Mutating a minibinder against thioredoxin

A tryptophan sits just ahead of the active-site cysteines of our target, a thioredoxin from Bacteroidota. Facing it is a minibinder of 75 residues. Every structure and every change in binding described here is computed, not measured.

The target: MMKTIENNKDYETLIGQEKPILLDFYADWCGPCQSLLPIVEKLATEYEGKIEIQKVNVDKNSGLASKFGVRSIPSLFFLKKGKVVDKLNGAVPESVIREKLEVLLN

The starting binder: GEEEENEIVEKFIAYFQKDPNKPYYMVYLPPKPTMKDVIEEVKKYAKENNFKSAVVRITTKKGKVYEKDLTKELQ

Folding the sequences together gives this model.
């Protein structure tokens, strides 16, 4: 089950752990975001224990969205050791996300 | 209503989409004093830049938050 970052403390806890991270920035009213969420949820289950995959609501976490320089939604940020190493914009196909997750593990 | 239109705006952010399957782009437009002025500015920006969808999130000086989908008003 994909976790939601609720505040900055959740984020700090997340980046303090050793696994790579995928963050999905979204809003409830955003159609393409809603289309992407079930795909990312499926991947969260598949990569459980290997990659932390979580979502961030930009309306509820404007500070975190600003910190990441989010200029469009949906946006996917790939992190290793607390640093952004890759990014995807828009509701991209599952295969594109999966390819980057495999790279993130290596 | 009409009283809502004249509410004083503290801040707002607009989101624009080119087509239904494309991302929403977050845009910080110049400040406007009232709800009516904000809505008109967002619609103007969307039309001038050929965006098909627009959503605005407005915080008033009284602390109320409005989320308005302006897409049907762009036609």
């Amino acid at each position: 089950m994909m976790k939601t970052i609720e505040n900055n403390k959740d984020y700090e806890t997340l980046i303090g752990q050793e696994k790579p991270i995928l963050l999905d920035f979204y809003a409830d009213w955003c159609g393409p975001c809603q289309s992407l969420l079930p795909i990312v949820e499926k991947l969260a289950t598949e990569y459980e224990g290997k990659i932390e995959i979580q979502k961030v609501n930009v309306d509820k976490n404007s500070g975190l969205a600003s910190k990441f320089g989010v200029r469009s939604i949906p946006s996917l940020f790939f992190l290793k050791k607390g640093k952004v190493v890759d990014k995807l914009n828009g509701a991209v196909p599952e295969s594109v996300i999966r390819e980057k997750l495999e790279v993130l593990l290596n | 209503g009409e009283e809502e239109e004249n509410e004083i705006v503290e801040k707002f952010i607009a989101y624009f989409q080119k087509d239904p399957n494309k991302p929403y782009y977050m845009v910080y437009l110049p400040p406007k004093p009232t709800m009516k002025d904000v809505i008109e500015e967002v619609k103007k920006y969307a039309k001038e830049n050929n965006f098909k969808s627009a959503v605005v999130r407005i915080t008033t000086k009284k602390g109320k938050v409005y989320e308005k989908d302006l897409t049907k008003e762009l036609q």

In the starting model, a binder loop carrying P23, Y24, Y25 and M26 lies against the target, making backbone hydrogen bonds to target R71 and I73. Binder Y15, Y24 and V55 touch the tryptophan, target W29, while binder Y15, R57 and E67 lie near target D59. Each step mutates the working design, meaning the best so far.

Is K22G an upgrade over the starting design? Prediction: yes, a large one. This binder loop position only grazes target P32, before and after, so the contacts do not explain the gain. Glycine may let the loop bend in a way lysine resists. K22G joins the working design.

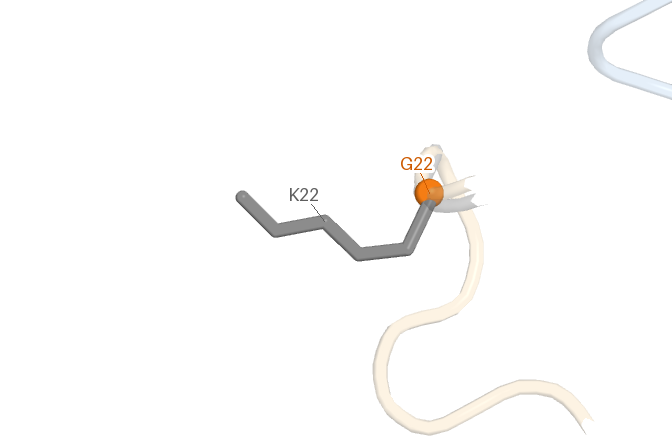
K22G, with the old side chain gray and the new one orange; target residues, blue in other close-ups, are too distant to be drawn. The close-ups each come from a single predicted structure, whose polar contacts are dashed; a bond that most other predictions lack is treated as absent in the text.

Will the target be bound less tightly after P23V? Prediction: yes, far less tightly. The loop proline only brushes target S72, I73, P74 and G90, yet with valine the binder cannot be placed reliably. Proline's ring may matter by restraining the backbone. P23 stays.

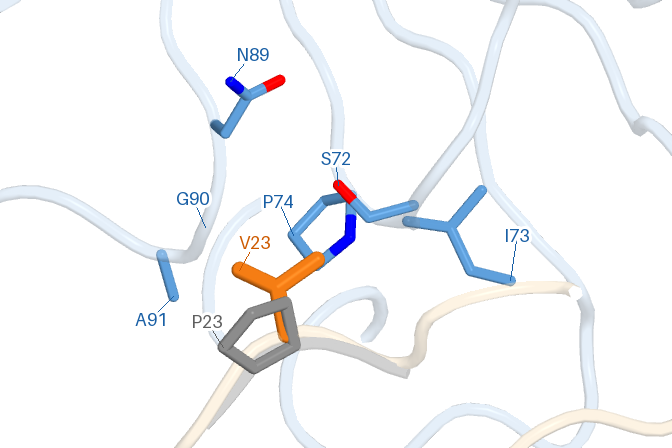
P23V, laid onto the earlier pose, near target S72, I73, P74 and G90.

Which better describes the M26W variant, a stronger binder or a weaker one? Prediction: a much weaker one. Binder M26 rests against target R71, and their backbones share a hydrogen bond. Tryptophan leaves the binding mode uncertain, perhaps because its rigid rings cannot fit where flexible methionine does. We keep M26.

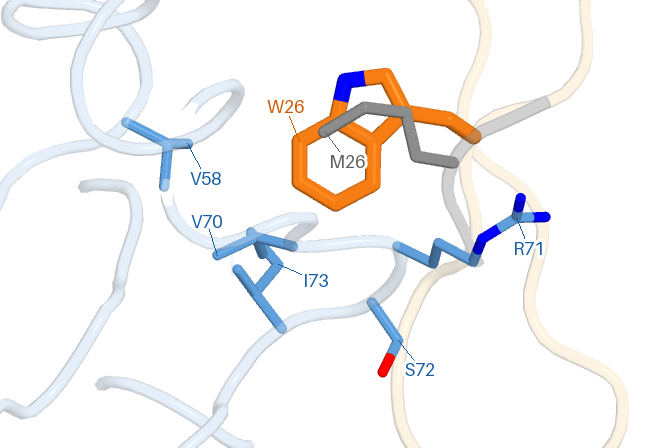
M26W beside target V58, V70, R71, S72 and I73.

Is G22K/Y24A likely to hurt the interaction? Prediction: yes, badly. Binder Y24 lies against target W29 and C30 and bonds to the backbone of target I73. Alanine removes its ring, while lysine undoes the earlier gain near target P32, and no convincing complex forms. Either mutation could be responsible, and neither is kept.

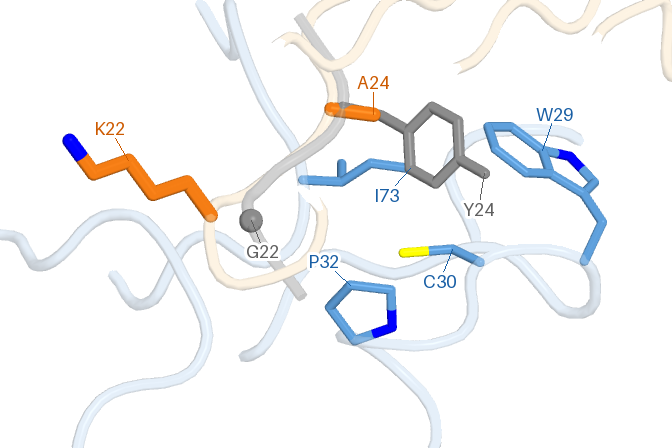
G22K/Y24A, laid onto the earlier pose, with target W29, C30, P32 and I73.

Could you say whether Y24D/V55G is favorable for binding? Prediction: no, strongly unfavorable. Aspartate puts a charge where the ring met target W29 and C30, and glycine strips the binder's second strand of a side chain touching W29. The model finds no dependable pose, and we cannot divide the blame. Both mutations are dropped.

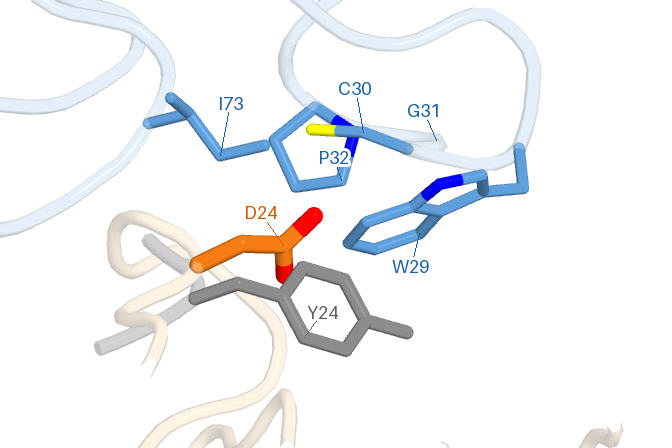
Y24D, laid onto the earlier pose, with target W29, C30, G31, P32 and I73.

Does Y24K make this a weaker binder? Prediction: yes, far weaker. With this mutation alone, the docking becomes uncertain. Lysine has a long hydrocarbon stem, but a flexible, charged chain is probably a poor substitute for a flat ring against target W29 and C30. The working design is unchanged.

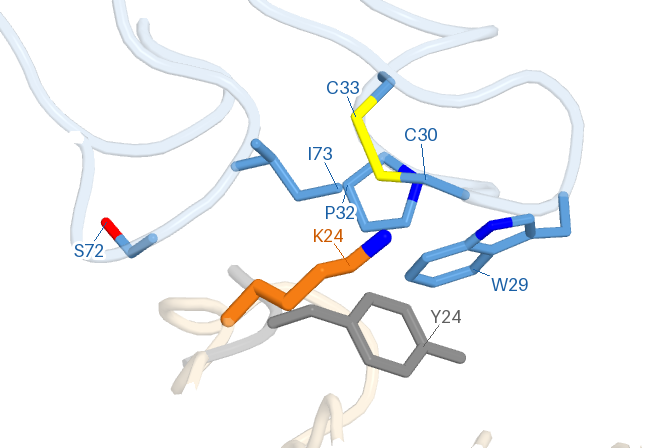
Y24K, laid onto the earlier pose, among target W29, C30, P32, C33 and I73.

Is Y25V an upgrade over the working design? Prediction: no, a steep downgrade. This loop tyrosine leans on target S72, and the valine variant has no trustworthy pose. Shorter and branched near the backbone, valine may fail to reach the serine or may reshape the loop. Y25 remains.

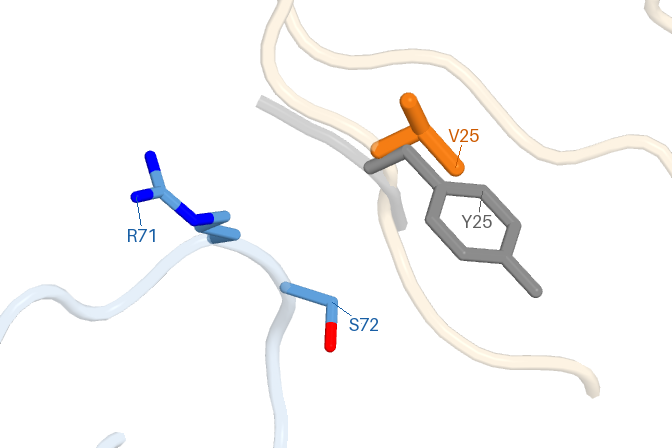
Y25V, laid onto the earlier pose, beside target R71 and S72.

Will the target be held less tightly after V55T? Prediction: yes, much less tightly. Binder V55 presses against target W29. Threonine has nearly the same shape, with a hydroxyl replacing a methyl, yet the complex is no longer modelled with confidence. That suggests this spot needs a nonpolar surface, and valine stays.

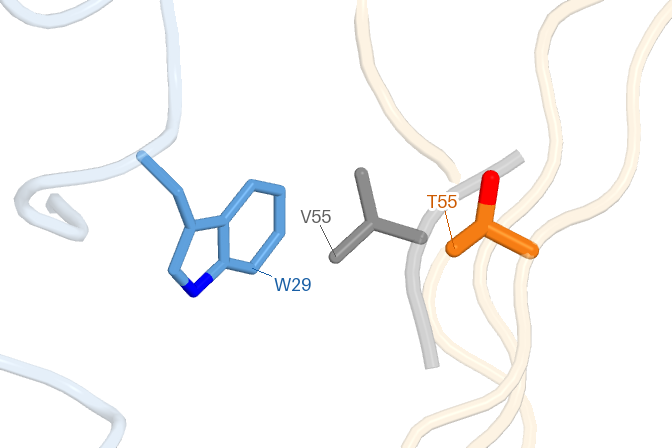
V55T next to target W29.

Is the Y15I variant a stronger binder than the working design, or a weaker one? Prediction: a far weaker one. From the first strand, binder Y15 reaches target W29 and I73. Isoleucine is hydrophobic too but yields no reliable placement, so the ring's reach and flat face probably matter. We retain Y15.

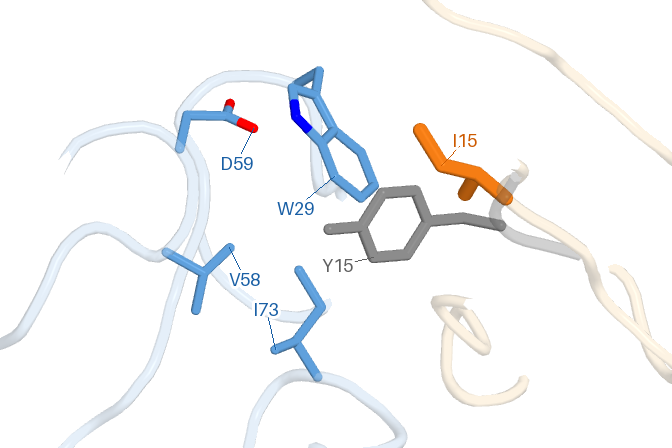
Y15I with target W29, V58, D59 and I73.

Would you expect Y15Q/R57L to hurt the interaction? Prediction: yes, severely. Glutamine removes the ring that meets target W29 and I73, and leucine cannot keep the salt bridge from binder R57, on the second strand, to target D59. The pose becomes doubtful, though the cost of losing arginine alone is unknown. The pair is set aside.

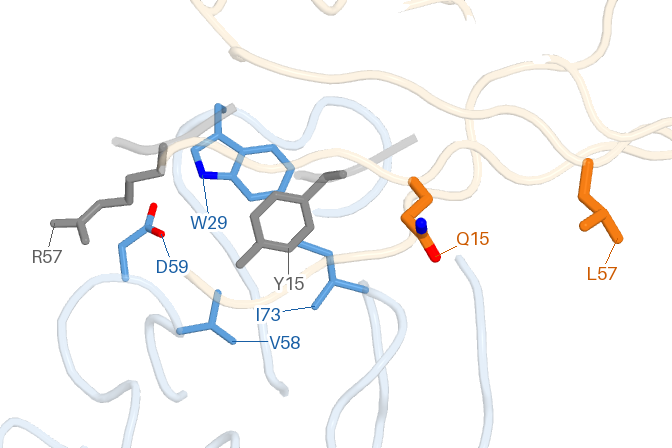
Y15Q/R57L with target W29, V58, D59 and I73.

Is Y24S a favorable change for binding? Prediction: no, highly unfavorable. Serine offers a hydroxyl, as tyrosine does, but little surface to cover target W29 and C30, and no clear binding mode emerges. A hydroxyl alone seems insufficient, and the mutation is not kept.

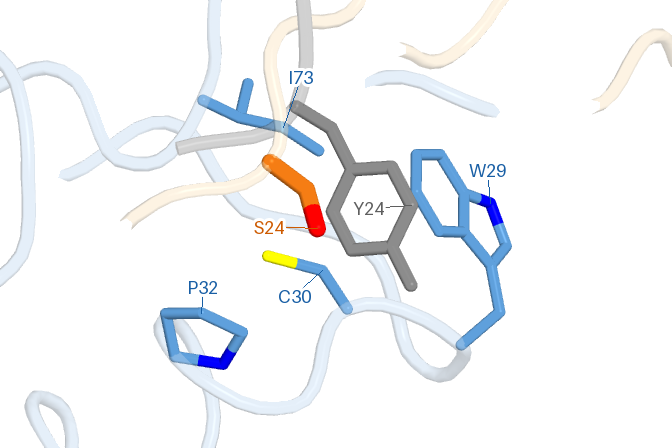
Y24S near target W29, C30, P32 and I73.

Might Y24R make this a weaker binder? Prediction: yes, a much weaker one. Arginine is large and ends in a flat group, but it too leaves the pose unresolved. Its charge and flexibility probably suit the largely nonpolar patch at target W29 and C30 poorly. The working design stands.

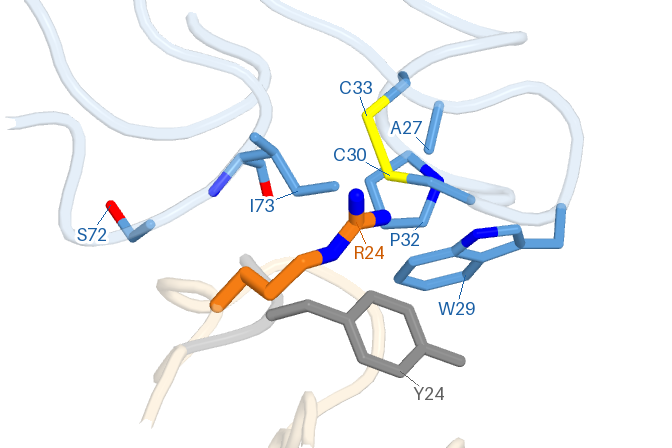
Y24R, laid onto the earlier pose, among target W29, C30, P32, C33 and I73.

Is Y24G an upgrade for binding? Prediction: no, a large downgrade. Glycine could in principle keep the backbone hydrogen bond to target I73, but it has no side chain for target W29 and C30, and the model cannot settle on a complex. Backbone pairing apparently needs support from packing. This mutation is also left behind.

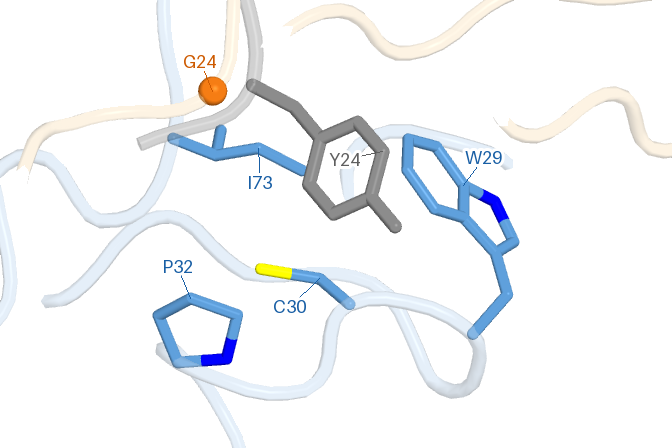
Y24G near target W29, C30, P32 and I73.

Will the target be bound less tightly after Y24F/Y28D? Prediction: no, more tightly. Phenylalanine preserves the packing against target W29 and C30 and the backbone bond to target I73. Farther along the loop, binder Y28 has no steady partner, whereas D28 forms a salt bridge with target R71. That bridge is a plausible source of the gain, though this step does not isolate it. Both mutations enter the working design.

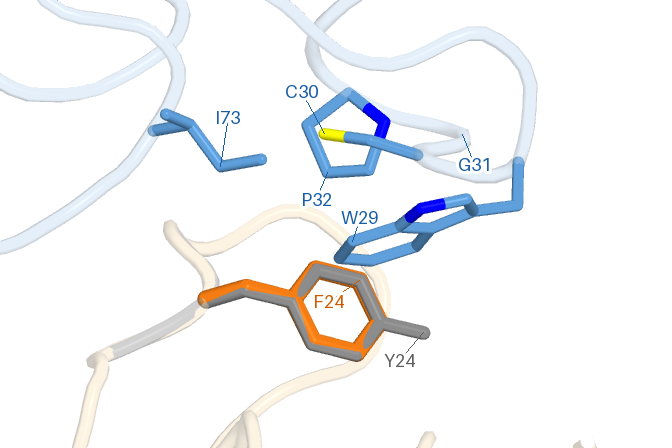
Y24F with target W29, C30, G31, P32 and I73.

Which better describes the E67L variant, stronger or weaker? Prediction: a stronger binder. On the third strand, binder E67 touches and hydrogen-bonds to target W29, but sits near the like charge of target D59. Leucine keeps the packing and gives up the hydrogen bond; a contact between binder M26 and target V70 also disappears. Relief from repulsion and a nonpolar neighbor for the tryptophan may outweigh those losses. E67L is carried forward.

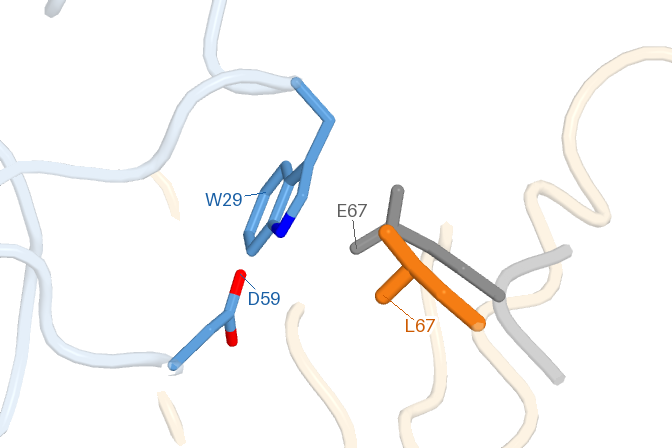
E67L beside target W29 and D59.

Is F24Y likely to hurt the interaction? Prediction: no, it stays about the same. Either ring lies against target W29 and C30, with the backbone bond to target I73 intact. The hydroxyl appears dispensable, which suggests that Y28D supplies the gain in Y24F/Y28D. The working design keeps F24.

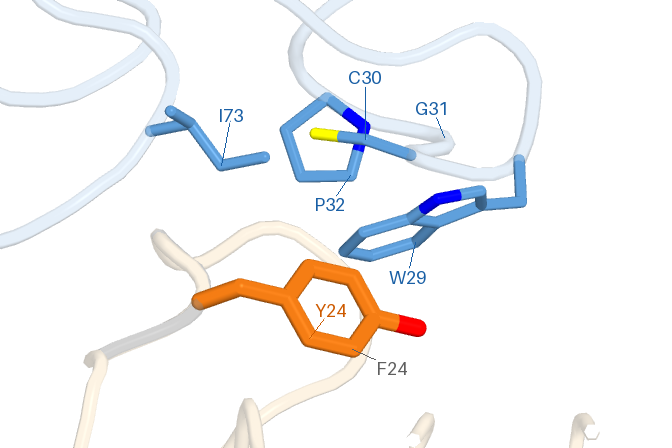
F24Y with target W29, C30, G31, P32 and I73.

The best design overall carries K22G/Y24F/Y28D/E67L. Its interface is modelled with confidence, and its predicted binding is far better than that of the starting design.

Its sequence: GEEEENEIVEKFIAYFQKDPNGPFYMVDLPPKPTMKDVIEEVKKYAKENNFKSAVVRITTKKGKVYLKDLTKELQ

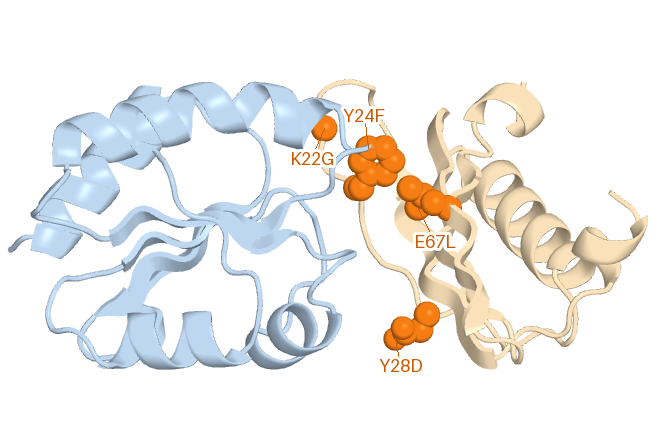
The whole final complex, with the target pale blue, the binder pale orange and the side chains that differ from the start as orange spheres.

What, then, does this target want? The predictions favor nonpolar side chains around target W29: tyrosine at binder position 15, phenylalanine or tyrosine at 24, valine at 55 and leucine at 67. They also favor a binder loop whose backbone pairs with target I73 and R71 through positions 24 and 26, with glycine at 22, proline at 23, tyrosine at 25 and methionine at 26. The preferred design adds complementary charges, binder D28 to target R71 and binder R57 to target D59, although neither is tested alone.

The predictions argue against small or charged residues at binder position 24, a polar group at 55, an acid at 67 near target D59, and bulky tryptophan at 26. They likewise disfavor lysine at 22, valine at 23, and trading the rings at 15 or 25 for shorter, branched side chains.